# Fitting a minibinder to a hydrophobic patch with charged edges

How do you cover a patch of greasy side chains without stranding the charges around it? That is the problem posed by a polymerase beta nucleotidyltransferase domain-containing protein from unclassified Candidatus Dependentiae, whose helices display leucine, valine and isoleucine beside lysines and acidic residues.

Target sequence: MHCSIKMETKMLKNIDEKTKKKIIDLISVILPEAQIYLFGSRARQDFRQSSDIDIALNTGEMIDFGIMLEIKDVLNATNIPQKIDVVDMNLISKEMRAEIEAEGILWKK

Starting minibinder, 93 residues: QKSIYSFILKYIGDEKLLEILKEFKKKFAGKGIVDPDDFSSEDVEKLFEDFADLFKDVLENVDEKEKKELISALRPLFYFLLRIFKRLKKLAQ

Co-folded model of the target and the binder:
């Protein structure tokens, strides 16, 4: 609401496009059916350059824990300097799901 | 513990790993195996040889110690990829 009063000149980049594409591409090789959301401080425009990258995945059901672990591992092994947190929308608290639904940015449908 | 991805990416980098993962996915789809549960041990080993061949340029340009270490990291990565691609084939049926 109050953030909408800010200047309409330039959208602040939540993340550079090369990093965004790398994240989407790596996840999509493993889980091509997953919807991918950016959430947290970067989605709220309340972030620093060093802030974590918070990613939520939705396949319509719980994602195998081993698969989630491998996704986290590969993303955090890249040259992306920020820590990358990945959550399964079908496993998180109602409060976190509501946050993502209200404030999340859909990166991949 | 040290991620196998950290070790592999030390040698090939992010962009090349993504290329290899996509290429292996194509090779898996091209094997014409309808039911992944029907893979023989010979089929699995041949598929691993195809996977490892995607790393041949790096394997040819490292010393023998590094080569052995990289090959040992490729096996768990291969079995993980086999598992997810078998899952994707089942979902498509």
């Amino acid at each position: 609401m109050h953030c909408s009063i800010k200047m309409e000149t330039k959208m602040l980049k939540n993340i550079d496009e090369k990093t965004k594409k790398k994240i989407i591409d790596l996840i999509s090789v493993i889980l091509p059916e997953a919807q991918i959301y950016l959430f947290g401080s970067r989605a709220r425009q309340d972030f620093r350059q060093s802030s974590d990258i918070d990613i939520a995945l939705n396949t319509g059901e719980m994602i195998d824990f081993g698969i989630m672990l491998e996704i986290k591992d590969v993303l955090n092994a890249t040259n992306i300097p920020q820590k990358i947190d990945v959550v399964d929308m079908n496993l998180i608290s109602k409060e976190m799901r509501a946050e993502i639904e209200a404030e999340g940015i859909l990166w991949k449908k | 513990q040290k991620s196998i991805y950290s070790f592999i990416l030390k040698y090939i980098g992010d962009e090349k790993l993504l290329e290899i993962l996509k290429e292996f996915k194509k090779k898996f789809a091209g094997k014409g195996i309808v039911d992944p549960d029907d893979f023989s041990s010979e089929d699995v080993e041949k598929l691993f040889e195809d996977f490892a061949d995607l790393f041949k340029d790096v394997l040819e340009n490292v010393d023998e110690k590094e080569k052995k270490e990289l090959i040992s990291a490729l096996r768990p990565l291969f079995y993980f990829l086999l598992r997810i691609f078998k899952r994707l084939k089942k979902l498509a049926q």

All structures and outcomes here are computed, not measured in a laboratory. Each step makes substitutions in the baseline, the best binder so far.

## Binder helices 2 and 4

The first step combines L17->I, L21->V, K25->T and R87->H. The helix 2 residues only graze the target, while R87 forms a salt bridge with target E33. The variant ranks far worse, with no reliable pose. Histidine, shorter and mostly uncharged, may be unable to keep that bridge.

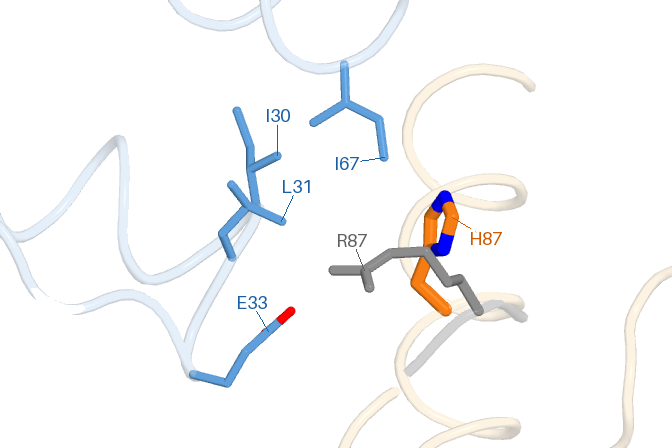
R87->H overlaid on the earlier pose near target I30, L31, E33 and I67, with the old side chain gray, the new orange and the target blue. Only one of the repeated predictions is pictured each time, with dashes for its possible hydrogen bonds; the description keeps to bonds found in a majority of the models.

Next comes L17->F alone, where leucine just reaches target V74. This is computed to be favorable and becomes the baseline. The ring packs against target L26 and V74, and binder L21 settles onto target V29. The larger side chain probably fills space that leucine leaves empty.

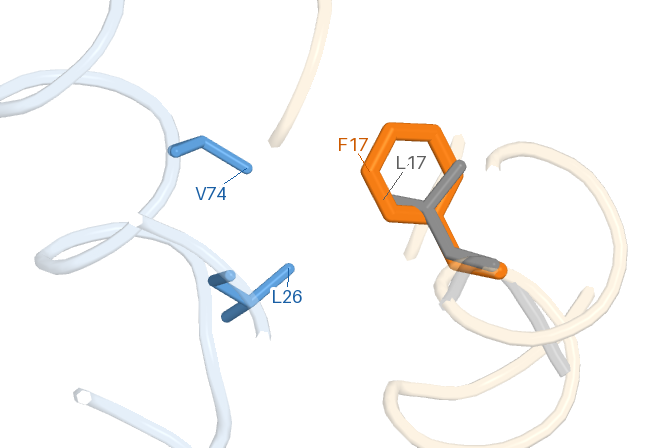
L17->F beside target L26 and V74.

## Across the binding face

Y5->W, D14->E, L18->W and L88->F all enlarge contact residues. Y5 hydrogen-bonds to target E70, D14 pairs with target K22, L18 lies against target D25 and L26, and L88 meets target P32. The set is predicted to be strongly deleterious. No clear pose emerges, perhaps because the added bulk crowds the interface.

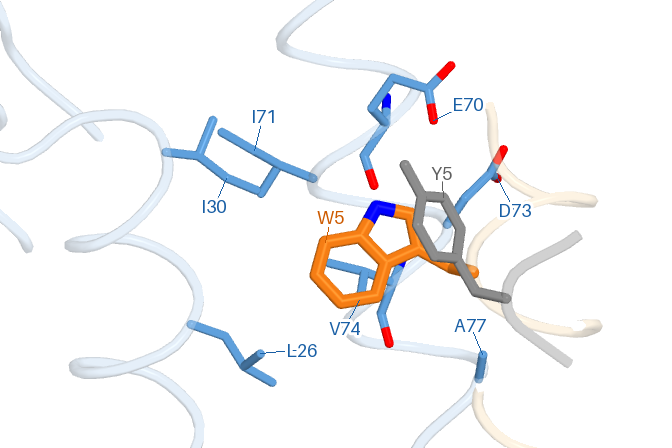
Y5->W overlaid on the earlier pose near target E70, D73 and V74.

L9->N, D14->Q, E15->Y and K22->V follow. Binder L9 covers target A77 and T78, both acids pair with target K22, and the binder's own K22 rests on target V29. The variant ranks much worse and cannot be placed with confidence. Neutralizing both partners of the target lysine is one plausible cause.

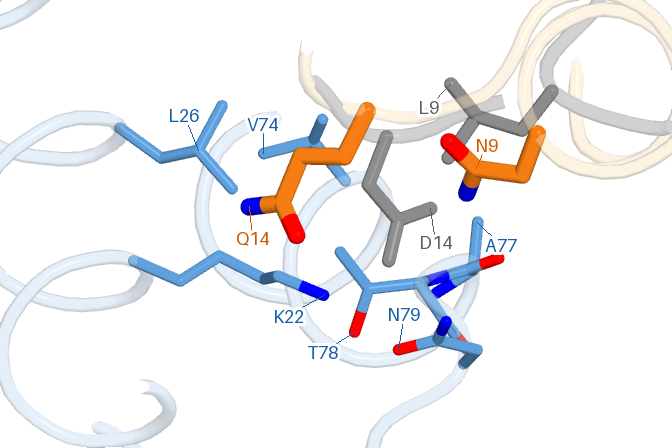
D14->Q and L9->N overlaid on the earlier pose near target K22, A77, T78 and N79.

## Around target E33, I67 and E70

Q1->Y and R87->Y replace a glutamine that brushes target D73 and the arginine paired with target E33. The modelled interaction gets much weaker. Y1 finds no stable partner, while Y87 packs against target L31, D64 and I67 and hydrogen-bonds to the D64 backbone. These contacts apparently cannot repay the lost salt bridge and reduced packing at binder F17 and F80.

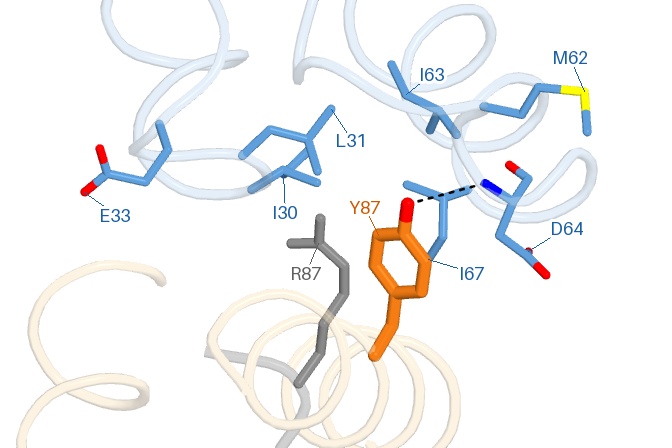
R87->Y among target L31, E33, D64 and I67.

Y5->W now comes with I84->Q. The tyrosine lies across target E70, D73 and V74, and the isoleucine against target I30 and I67. The pair is computed to be strongly unfavorable. W5 keeps tyrosine's partners and adds target I30, but Q84 makes only glancing contact and binder F17 leaves target V74. Either substitution could be responsible.

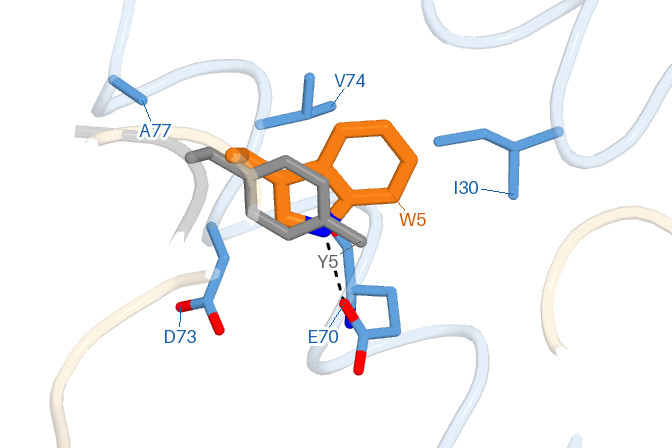
Y5->W with target I30, E70, D73 and V74.

The next step isolates Y5->W, again replacing the tyrosine bonded to target E70. It ranks far worse than the baseline. The hydrogen bond survives, but binder F17 loses target L26 and V74, and binder F80 loses target I30. The bigger ring seems to disturb its neighbors' packing.

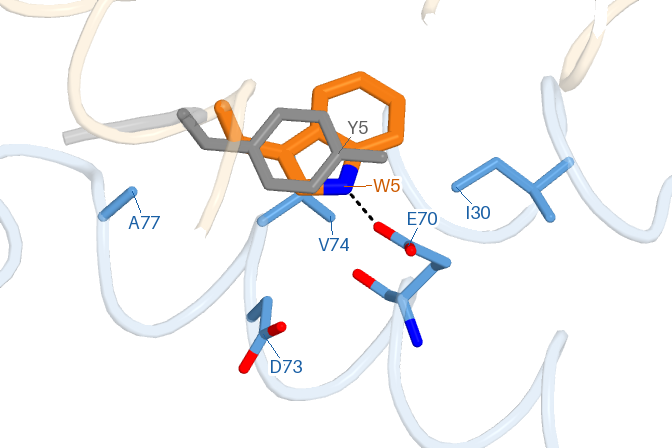
Y5->W alone, near target I30, E70, D73 and V74.

I84->Q returns with F7->I. I84 touches target I30 and I67, while F7 has no lasting target contact. This pair is predicted to be beneficial and is carried forward. Q84 packs against target I67, I7 stays off the interface, and binder K22 trades target V29 for a salt bridge with target D25, though near the like charge of target K21. That bridge may help, but binder R83 loses one with target D64, and neither substitution can be credited alone.

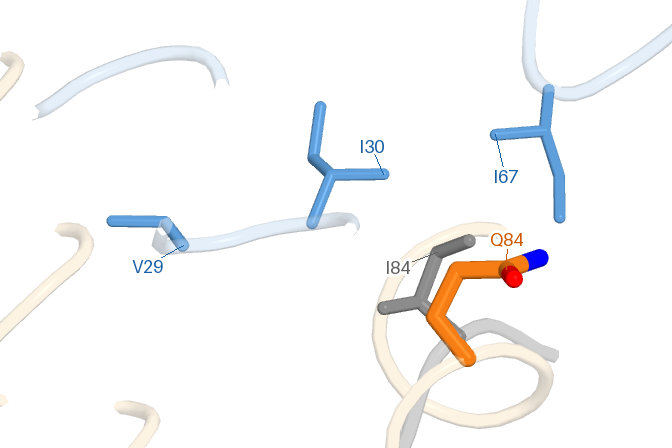
I84->Q beside target V29, I30 and I67.

## Binder helix 2 and target K22

D14->K, E15->S, F17->M and L18->E alter both acids facing target K22 and both residues covering target L26. The result is computed to be highly unfavorable, and no dependable pose remains. Repulsion is a reasonable suspect, since K14 would face target K22 and E18 would approach target D25.

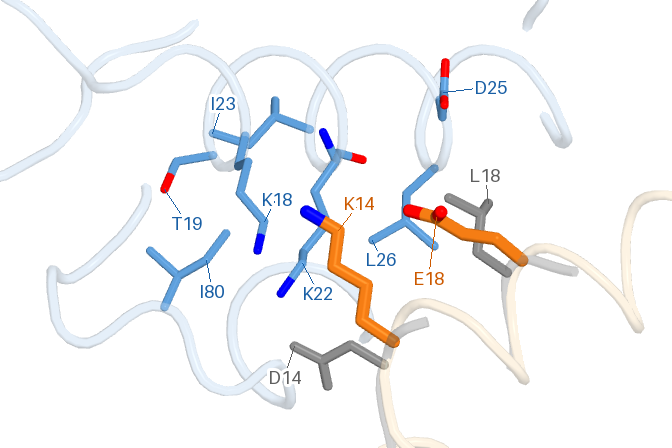
D14->K and L18->E overlaid on the earlier pose near target K22, D25 and L26.

Another step brings G13->S, L18->I, R75->E and L88->Y. L18 contacts target D25 and L26, L88 contacts target P32, and the others have no steady partner there. The modelled interaction gets stronger, so all four join the baseline. I18 adds packing against target K22 and Y88 against target E33. Broader coverage may explain the gain, although S13 and E75 could act indirectly.

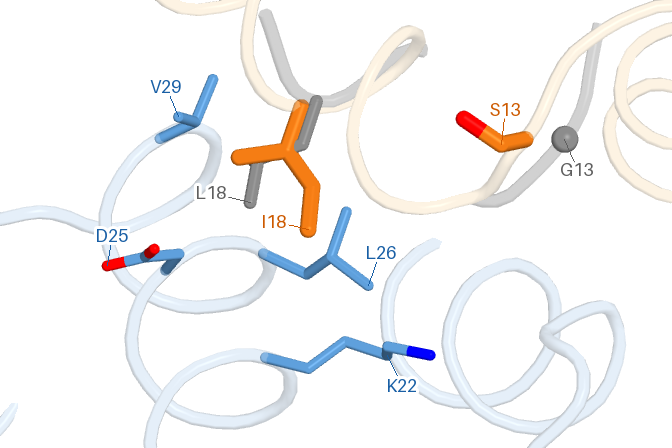
L18->I and G13->S with target K22, D25, L26 and V29.

E15->D and K25->D change an acid paired with target K22 and a lysine skimming target S28, V29 and P32. The variant ranks worse. D15 hardly reaches the target lysine, D25 has no stable contact, and binder F85 loses target V29. Aspartate keeps the charge at position 15 but appears too short for the bridge.

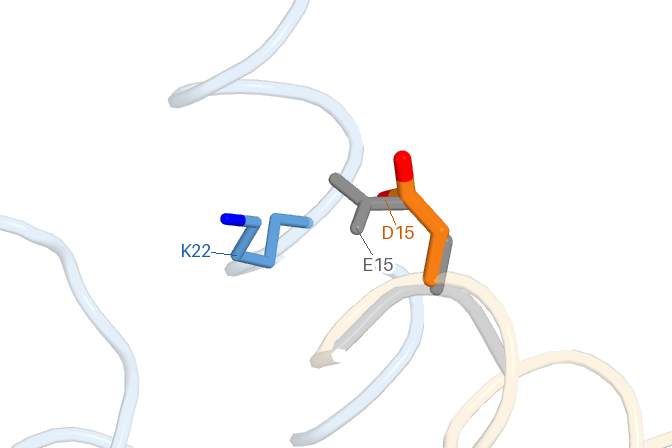
E15->D beside target K22.

## Binder helix 1 and its neighbors

I4->F, Y11->Q, I12->A and A52->L involve little of the interface, with only I4 grazing target E70. They are predicted to be strongly deleterious. F4 grazes the same residue, so the contacts do not explain the result. An effect on the binder's own fold is possible.

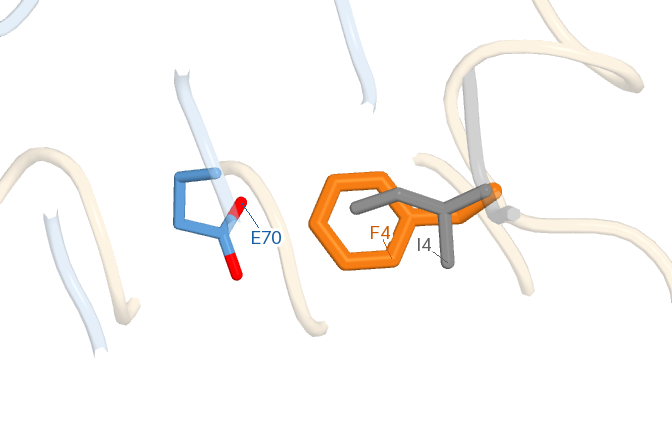
I4->F beside target E70.

Y5->R puts a positive charge in place of the ring spanning target E70, D73 and V74. It ranks far worse and yields no trustworthy pose. Despite the nearby acids, this result and the tryptophan one suggest that the site needs a ring of tyrosine's size.

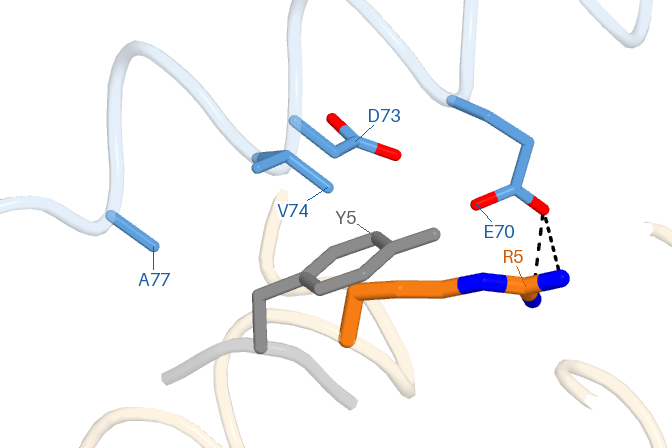
Y5->R with target E70, D73, V74 and A77.

S6->D, D14->S, I18->L and Q84->H come next. S6 brushes target A77, D14 engages target K22 and the N79 backbone, I18 covers target K22, D25 and L26, and Q84 meets target I67. The combination is computed to be very unfavorable, leaving the binder's placement uncertain. Serine cannot replace the D14 salt bridge, which may contribute.

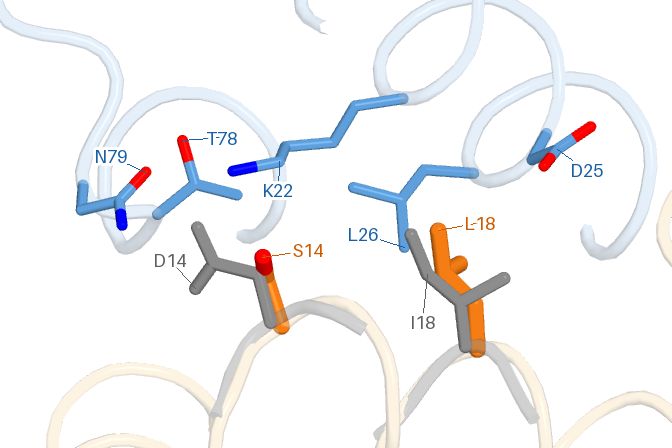
D14->S and I18->L overlaid on the earlier pose near target K22, D25, L26 and N79.

L9->T shortens the side chain lying over target A77 and T78. The modelled interaction gets weaker. Threonine hydrogen-bonds to the backbone of target A77, but leucine's packing disappears and binder F17 loses target L26. Nonpolar coverage seems worth more here than the new bond.

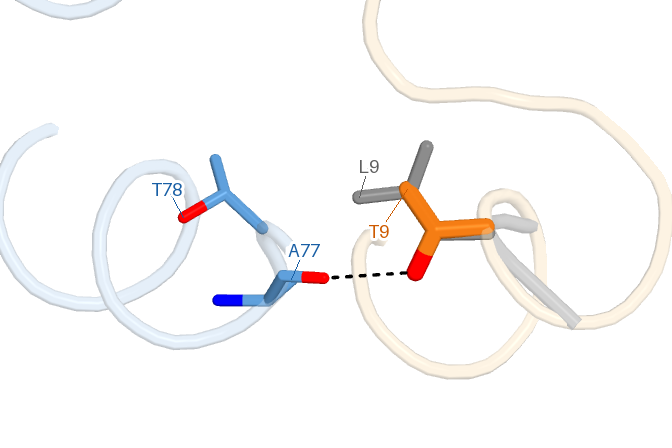
L9->T beside target A77 and T78.

Y5->F, S6->R, L21->F and L91->E change residues touching target E70, A77, V29 and E33, respectively. The variant ranks much worse, without a convincing pose. F5 lacks the hydroxyl that bonds to target E70, and E91 could repel target E33, but these effects cannot be separated.

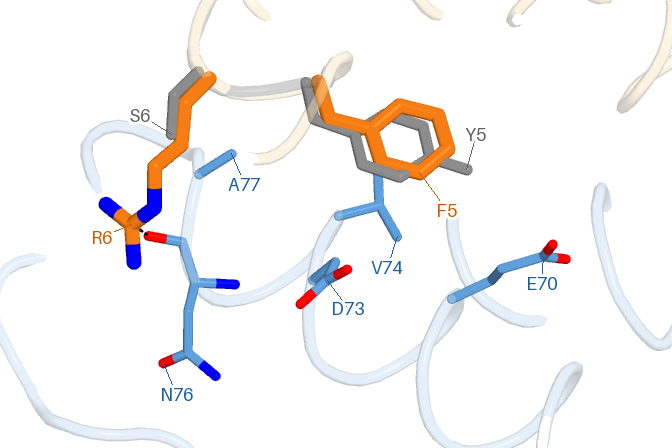
Y5->F and S6->R near target E70, D73, V74 and A77.

## Binder helix 4 and the target loop

Q84->I and R87->V replace the glutamine on target I67 and the arginine that engages target E33 and the I30 backbone. The pair is predicted to be deleterious. I84 regains target I30, but V87 makes no lasting contact and binder Y88 loses target P32. Losing arginine's polar bonds probably outweighs the recovered packing.

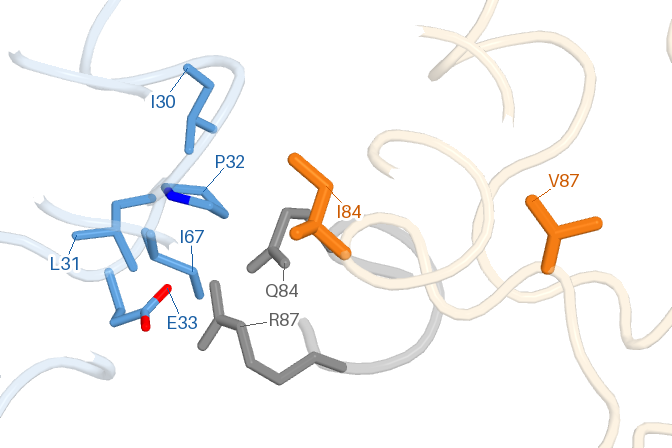
Q84->I and R87->V with target I30, P32, E33 and I67.

L81->F and L91->N alter one leucine just reaching target V29 and another resting on target E33. This is computed to be unfavorable. F81 now packs against target V29 while binder F85 loses it, and both N91 and binder Y88 fall short of packing on target E33. The new ring may merely displace an existing contact.

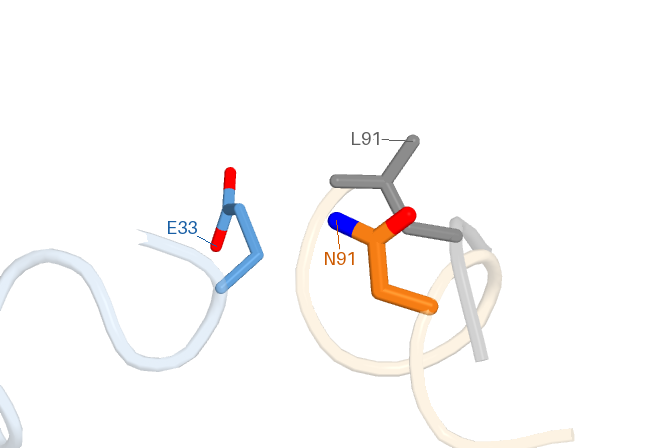
L91->N beside target E33.

## What this target wants

The best design carries F7->I, G13->S, L17->F, L18->I, R75->E, I84->Q and L88->Y. It ranks far better than the start, with a confidently predicted interface.

Final sequence: QKSIYSIILKYISDEKFIEILKEFKKKFAGKGIVDPDDFSSEDVEKLFEDFADLFKDVLENVDEKEKKELISALEPLFYFLLRQFKRYKKLAQ

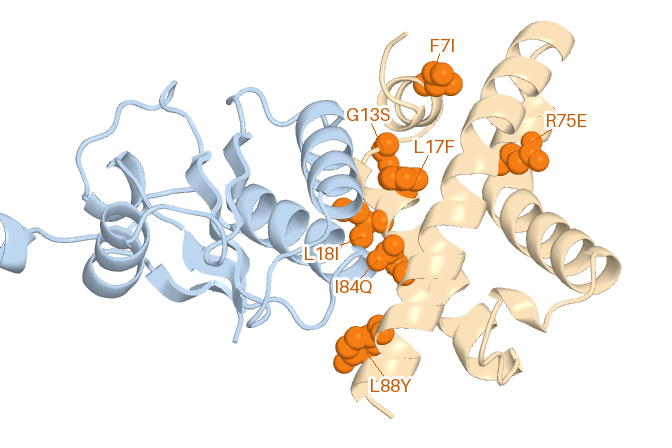
The final complex, with the target pale blue, the binder pale orange and side chains that differ from the start as orange spheres.

The predictions favor closely fitted packing: tyrosine at binder position 5 across target E70, D73 and V74, leucine at 9 over target A77 and T78, and phenylalanine at 17 on target L26. Single substitutions support each choice. Binder L21, F80 and F85 cover target V29, I30 and I67, while I18, Q84 and Y88 are favored only as parts of combinations.

Around that patch, the predictions favor complementary charges with enough reach, although the evidence comes from combined substitutions: binder D14 and E15 for target K22, and binder R87 for target E33. They argue against removing those charges, putting tryptophan or arginine at position 5, or trading leucine's packing at position 9 for a small polar side chain.